Substitutions in a minibinder against an oak RNase H domain

The target is an RNase H type-1 domain-containing protein from the oak Quercus lobata, possibly just one domain of it. The site is a largely hydrophobic face of its β-sheet, with an exposed edge strand and a helix alongside.

Target sequence: MAHQELPMSHEAAPHLTHWLPPPPSFYKVNCDGATFQDSVSAGLGVVVRDSYGRVIAALSERITLPPTVEDLKALDSRKAVSFAIDLDLRDVVFKGDSEVIIKHLSSDQPSMAAFGHIVDDARSLAAMLRRFSFSHLKHG

Starting binder, 63 residues: SSEDEAIEYAKKQIEKIIKEGKDGEIEVPDSEEEAEKVDKLIFEALKKHNKGLTIKIYLKLKK

This is the structural model for those sequences.
């Protein structure tokens, strides 16, 4: 275990008086896909925080611009799940900025949208985790 | 303002971590709103320095 907690008196995130991190042992994985200025590529972006709110890993991947914003957001979410698995995380809250994509990821029905296979793939990968949820980031 | 100074400091720390490939720390935010702002700074810095296909940064997971 590369992370050491005070084993005798675990009051854990005792110094996060204003911010509530993910539930104990959960990691929070945020993703944000965006276009690059060249208009022919996009960036997948993932940031991982531990239960204390510390950033422990991050990723950026440059890809060919997908056909739609929804495809981009779905690909970004799939990358976030894949990255969590690569990091051997077990309990994860995934946060994304597309309500549409998050609703599809949270559904237990196959997605019938054009981006559906990407979402279905992401859900299949997430099933490898012990516990997970998908949630929409609120702005403002 | 002190918020602007904190944001600027966070930008410098993020870019230093990316450029040097070192273990580093990004301050734990005081609120979820602040965490989202810091995450956007991280996304933008990684995109800015992305000259290839993928950048991965590992803090605190390896020793």
């Amino acid at each position: 275990m590369a992370h050491q907690e005070l084993p005798m008196s675990h009051e854990a995130a005792p110094h996060l008086t204003h911010w509530l991190p993910p539930p104990p042992s959960f990691y929070k994985v945020n993703c944000d896909g965006a276009t690059f200025q060249d208009s022919v590529s996009a960036g997948l972006g993932v940031v991982v925080r531990d239960s204390y709110g510390r950033v422990i890993a991050a990723l950026s991947e440059r890809i060919t611009l997908p056909p739609t914003v929804e495809d981009l957001k779905a690909l970004d979410s799939r990358k976030a799940v894949s990255f969590a698995i690569d990091l051997d995380l077990r309990d994860v809250v995934f946060k994304g900025d597309s309500e549409v994509i998050i609703k599809h990821l949270s559904s237990d029905q196959p997605s019938m949208a054009a981006f559906g296979h990407i979402v279905d793939d992401a859900r299949s990968l997430a099933a490898m985790l012990r516990r997970f949820s998908f949630s929409h980031l609120k702005h403002g | 303002s002190s918020e602007d100074e904190a944001i600027e400091y966070a930008k410098k720390q993020i870019e230093k971590i990316i450029k040097e490939g070192k273990d580093g720390e990004i301050e734990v935010p005081d609120s979820e709103e602040e965490a989202e702002k810091v995450d956007k700074l991280i996304f933008e810095a990684l995109k800015k320095h992305n000259k290839g296909l993928t950048i991965k940064i590992y803090l605190k997971l390896k020793k």

All structures and changes in binding here are computed predictions, not measurements.

At the start, the binder's second strand pairs with the target's edge at Ile56, Ala58 and Ser60, while its second helix lies across the sheet. Each mutant is made from the baseline, the best design so far, and every substitution is in the binder.

Mutant 1. Q: Does Lys40→Gln with Leu53→Met leave affinity intact? Helix residue Lys40 has no stable target contact, and strand residue Leu53 only grazes target Ser60, Glu61 and Arg62. A: No, predicted affinity drops sharply. No reliable bound structure emerges, and the sparse original contacts do not explain why.

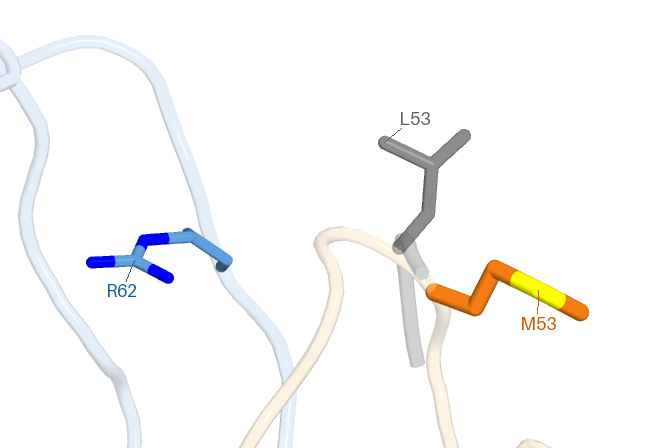
Leu53→Met beside target Arg62, with the old side chain gray, the new one orange and the target blue. Each close-up shows one of several predicted models, with close polar atoms joined by dashes; the text follows the consensus of the predictions, so the two can differ.

Mutant 2. Q: How do Asp30→Glu and Gly52→Ile affect affinity? Both sit in loops, where binder Asp30 makes no lasting contact and Gly52 brushes target Arg62. A: Predicted affinity decreases greatly, and the binder's placement becomes uncertain. A branched, hydrophobic isoleucine may suit this loop poorly.

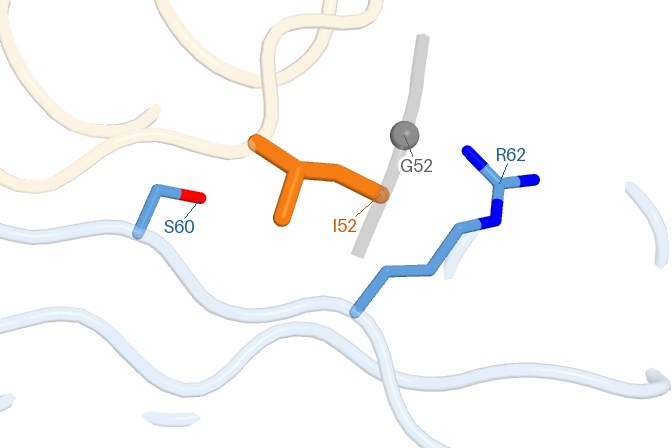
Gly52→Ile, overlaid on the baseline's pose, near target Ser60 and Arg62.

Mutant 3. Q: Gain, loss or no change from Asp39→Asn, Thr54→Val and Lys56→Pro? From the helix, Asp39 hydrogen-bonds to target Asn30, touches Val47 and forms a salt bridge with Arg49. On the strand, Thr54 skims the target's edge and Lys56 rests against target Leu59 and Phe83. A: A large predicted loss, with no dependable pose. Proline lacks a backbone NH and may distort the pairing strand, though its effect is not isolated.

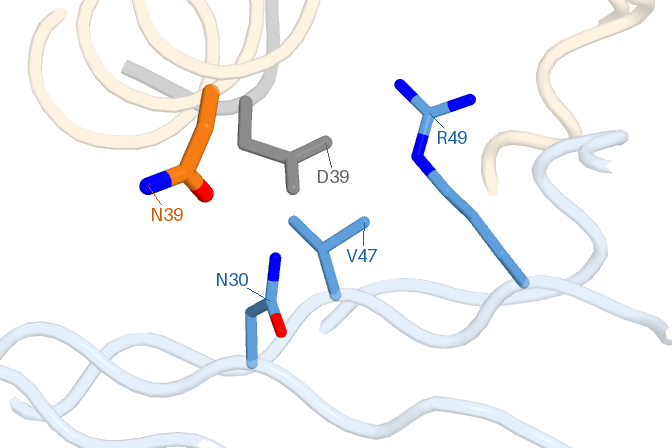
Asp39→Asn, overlaid on the baseline's pose, with target Asn30, Val47 and Arg49.

Mutant 4. Q: Would Ile42→Val and Asn50→Phe strengthen the grip? Helix residue Ile42 lies against target Val47 and Val55, while loop residue Asn50 hydrogen-bonds to target Ser60 and Arg62. A: No, the modelled grip is far weaker, and no clear binding mode remains. Phenylalanine cannot replace asparagine's side-chain hydrogen bonding, which may contribute.

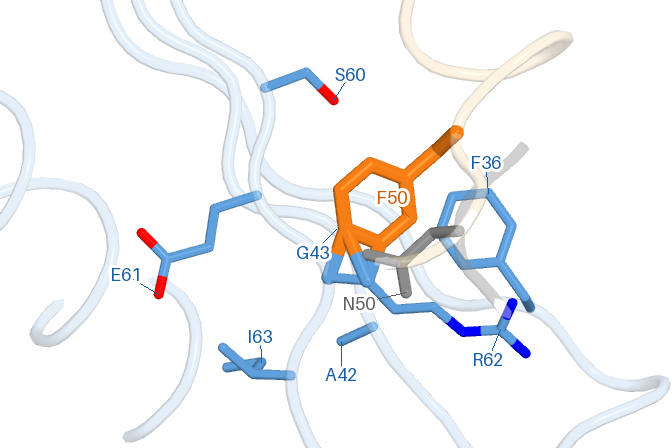
Asn50→Phe among target Phe36, Ser60, Glu61 and Arg62.

Mutant 5. Q: Do Glu33→Asn and Ile55→Val improve complementarity? Glu33, in the helix, has no regular partner, and Ile55 pairs its backbone with target Ser60. A: No, predicted binding worsens, and the pose is uncertain. Valine can make the same backbone bonds, so the contacts offer no clear cause.

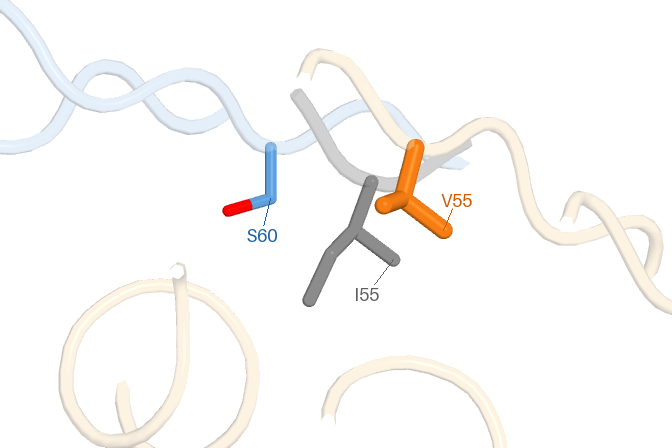
Ile55→Val next to target Ser60.

Mutant 6. Q: Would you keep or drop the mutant with Glu33→Arg, Glu36→Gln and Asn50→Ala? Glu33 lacks a stable contact, nearby Glu36 touches target Leu137, and Asn50 bonds to target Ser60 and Arg62. A: Drop it; predicted binding suffers badly, leaving no trustworthy pose. This second loss involving Asn50 suggests that its polar side chain matters, although neither mutant changes it alone.

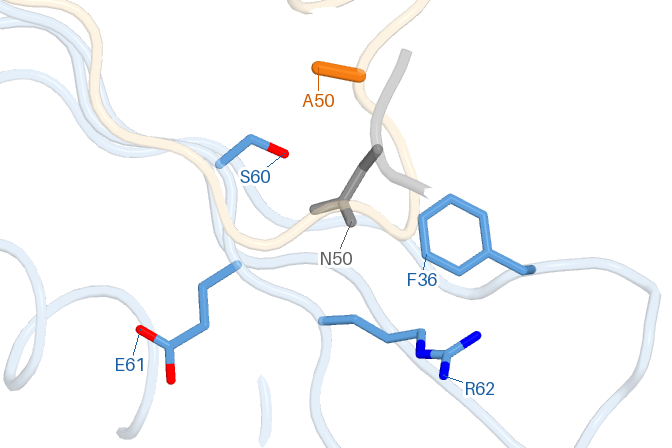
Asn50→Ala with target Phe36, Ser60, Glu61 and Arg62.

Mutant 7. Q: Do Phe43→Met and Leu53→Gln leave affinity intact? From the helix, Phe43 covers target Asn30 to Asp32 and Gly45 to Val47, while Leu53 only skims the target's edge. A: No, computed affinity drops steeply, and the binder cannot be placed reliably. Flexible methionine probably covers the sheet less well than a flat ring, though glutamine may also cost something.

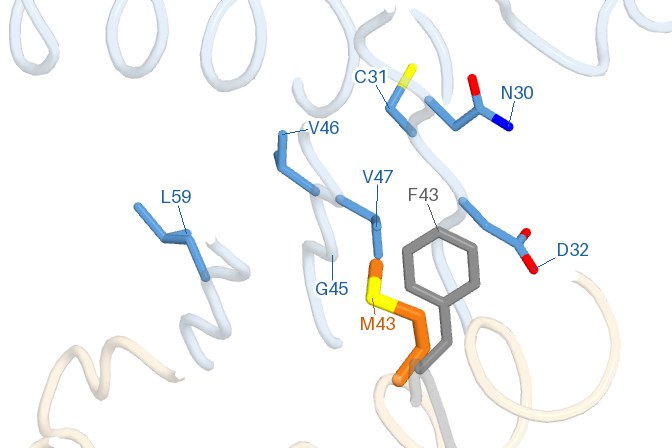
Phe43→Met over target Asn30 to Asp32 and Gly45 to Val47.

Mutant 8. Q: What do Asp39→Tyr and Gly52→Asn do to affinity? In the baseline, still the starting design, Asp39 engages target Asn30, Val47 and Arg49, and Gly52 hardly reaches target Arg62. A: Predicted affinity increases greatly, and this becomes the baseline. The pose shifts: Tyr39 hydrogen-bonds to target Asp32 and covers Gly45, Val47 and Ala58, while Asn52 meets target Arg62 and Ile63 and hydrogen-bonds to Thr64. Binder Glu36 takes over the salt bridge to target Arg49, and binder Ile42 leaves target Val47 and Val55. Both new side chains combine packing with a hydrogen bond, so either could drive the gain.

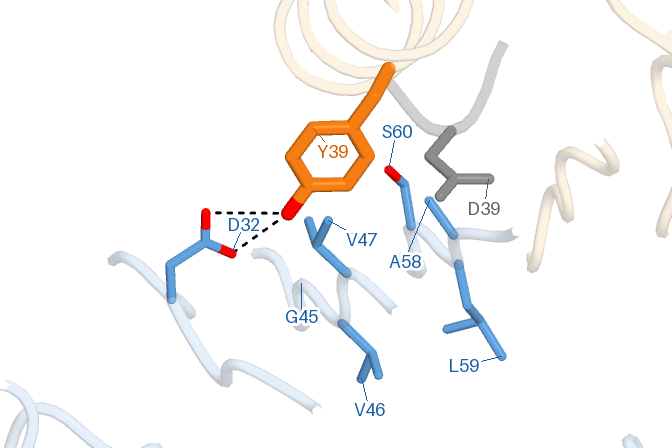
Asp39→Tyr with target Asp32, Gly45, Val47 and Ala58.

Mutant 9. Q: Gain, loss or no change from Glu20→Ser, His49→Ser and Leu59→Arg? Glu20, in the first helix, has no steady partner, and His49, in the second, makes a backbone hydrogen bond with target Arg62. Binder Leu59 pairs with and leans on target Ile56. A: A predicted gain, and all three are carried forward. Arg59 keeps those contacts and adds a hydrogen bond to the backbone of target Val55. That may help offset the bonds lost at binder positions 49 and 39.

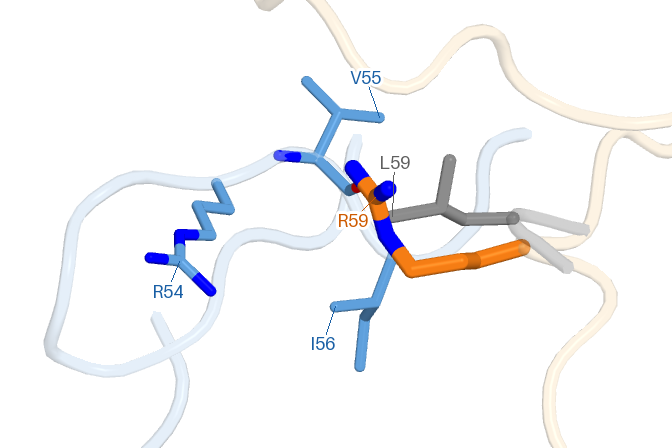
Leu59→Arg beside target Arg54, Val55 and Ile56.

Mutant 10. Q: Would Glu32→Asp and Ile42→Ala strengthen the grip? Loop residue Glu32 hydrogen-bonds to the backbone of target Val55, and Ile42 now just grazes target Ser60. A: Yes, modelled binding strengthens, and both join the baseline. Binder Asp32 rests against target Arg54, Ala42 stays marginal, and Tyr39 gains contacts with target Gly45, Leu59 and Ser60. The smaller side chains may let the helix settle closer to the sheet.

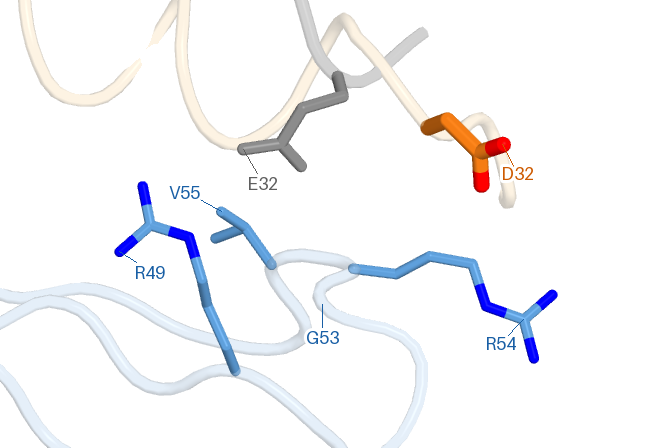
Glu32→Asp near target Arg49, Gly53, Arg54 and Val55.

Mutant 11. Q: Do Glu25→Lys and Tyr39→Val improve complementarity? Glu25, in the first strand, brushes target His15 and Leu16. Tyr39 spreads across the sheet and, in this baseline, hydrogen-bonds to target Asp32 and Ser60. A: No, predicted binding is about unchanged, so the baseline stays. Lys25 makes no lasting contact, and Val39 touches only target Ala58. The contacts do not explain why losing so much costs so little.

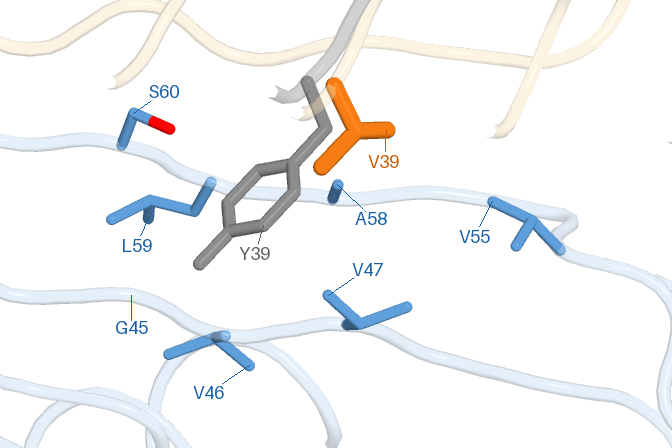
Tyr39→Val over target Gly45, Val47, Ala58 and Ser60.

Mutant 12. Q: Would you keep or drop Ile26→Val, Glu36→Leu and Lys63→Gln? Ile26, in the first strand, and terminal Lys63 have no stable contacts. Glu36 pairs with the charge of target Arg49 and touches Val55. A: Either way; computed binding hardly shifts, and the baseline stands. Leu36 gives up the salt bridge but still meets target Val55, suggesting that the charge is dispensable.

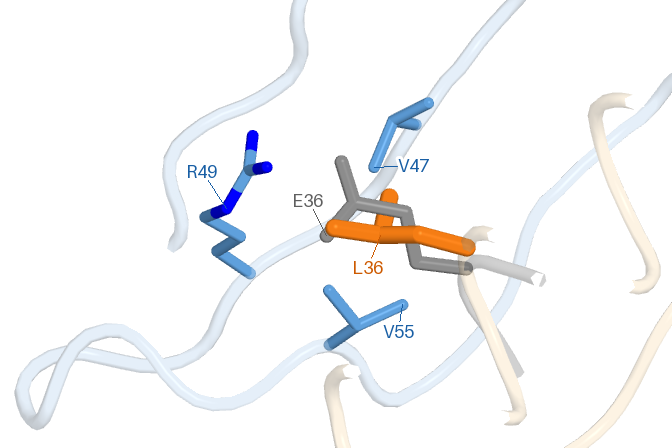
Glu36→Leu with target Val47, Arg49 and Val55.

Mutant 13. Q: Do Glu36→Met and Ile57→Val leave affinity intact? Glu36 contacts target Arg49 and Val55, while strand residue Ile57 pairs with and rests against target Ala58. A: Yes, predicted affinity is about the same, and neither is adopted. Met36 reaches target Val47 and Val55, and Val57 retains just the backbone pairing. Added hydrophobic contact may balance what is lost.

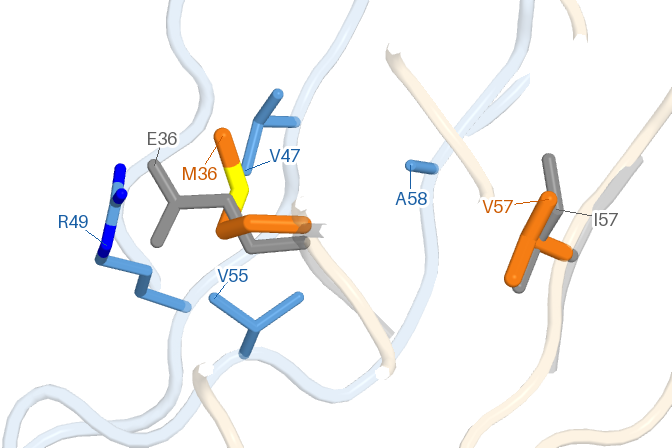
Ile57→Val and Glu36→Met with target Val47, Arg49, Val55 and Ala58.

Mutant 14. Q: How do Lys51→Glu, Leu53→Met and Ile57→Lys affect affinity? Loop residue Lys51 grazes target Arg62, while Leu53 and Ile57 pair with the target's backbone at Arg62 and Ala58. A: Predicted affinity decreases greatly, so the baseline holds. The pairing survives and Lys57 adds a hydrogen bond to target Ser60, but Tyr39 loses target Leu59 and Ser60. Lysine may bring charge into a largely nonpolar spot and displace the tyrosine. Leu53→Met is also suspect, since every mutant altering Leu53 fares badly.

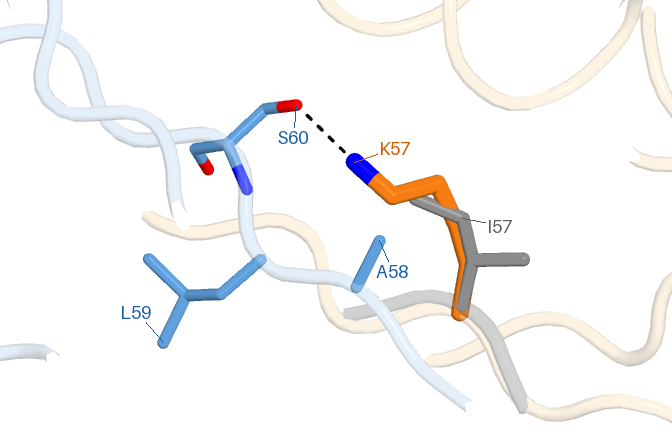
Ile57→Lys against target Ala58, Leu59 and Ser60.

Mutant 15. Q: Gain, loss or no change from Asp4→Glu, Ile26→Val and Glu36→Leu? Neither Asp4, in the first helix, nor Ile26 holds a target contact, while Glu36 meets target Arg49 and Val55. A: Essentially no predicted change, and the baseline remains. Leu36 again lies against target Val55, further suggesting that packing suffices here.

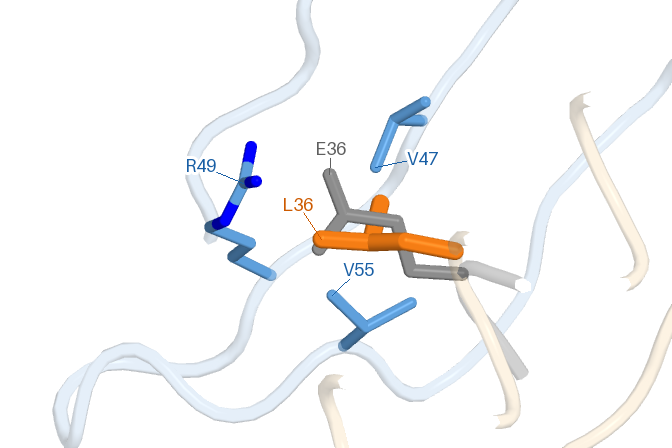
Glu36→Leu beside target Val47, Arg49 and Val55.

Mutant 16. Q: Would Tyr39→Glu, Ala42→Asn and Phe43→Leu strengthen the grip? Along the binder's helix, Tyr39 spans the sheet, Ala42 skims target Ser60, and Phe43 contacts target Ala34, Phe36, Gly43 and Ser60. A: No, the predicted grip is much weaker, and none is kept. Glu39 touches only target Val47 and Ala58, while Asn42 and Leu43 meet only target Ser60. Since valine is tolerated at position 39, likely causes include placing a charge on a hydrophobic patch and removing the Phe43 ring.

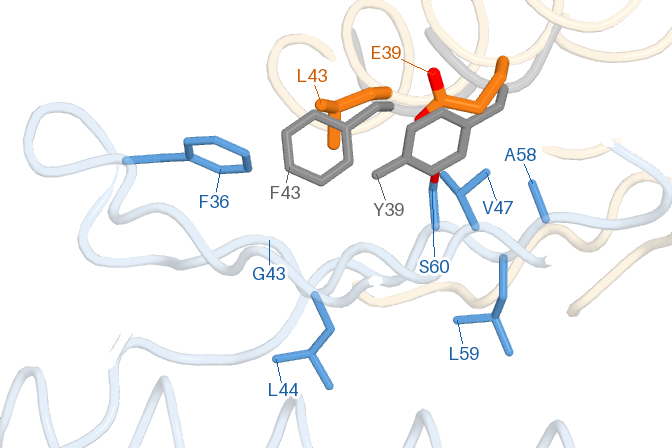
Tyr39→Glu and Phe43→Leu with target Phe36, Val47, Ala58 and Ser60.

The best design overall is mutant 10, predicted to bind far better than the start, with a confidently modelled interface. It carries Glu20→Ser, Glu32→Asp, Asp39→Tyr, Ile42→Ala, His49→Ser, Gly52→Asn and Leu59→Arg.

Final sequence: SSEDEAIEYAKKQIEKIIKSGKDGEIEVPDSDEEAEKVYKLAFEALKKSNKNLTIKIYRKLKK

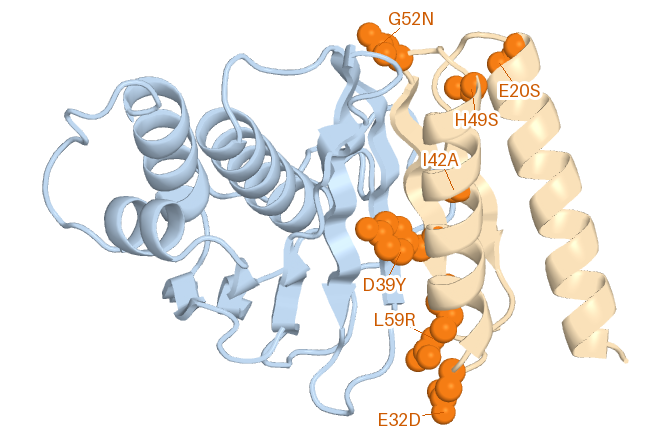
The final complex, with the target pale blue, the binder pale orange and side chains that differ from the start as orange spheres.

The predictions favor a binder that extends the target's sheet, with binder positions 53, 55, 57 and 59 pairing with target Arg62, Ser60, Ala58 and Ile56. Along this stretch they favor a polar asparagine at 52 reaching target Thr64, leucine at 53, isoleucine or valine at 57, and arginine at 59. Binder Lys56 and Tyr58 add packing around target Phe83.

On the binder's helix, they favor an aromatic ring at 43 near target Phe36, a small residue at 42, and tyrosine at 39 over target Val47 and Ala58, though valine is tolerated there. Position 36 accepts glutamate, leucine or methionine against target Val55. They disfavor proline in the pairing strand, an acidic residue at 39, lysine at 57, isoleucine at 52 and, at least in the starting pose, replacing Asn50. Because the substitutions always come in groups, each single-position preference remains an inference.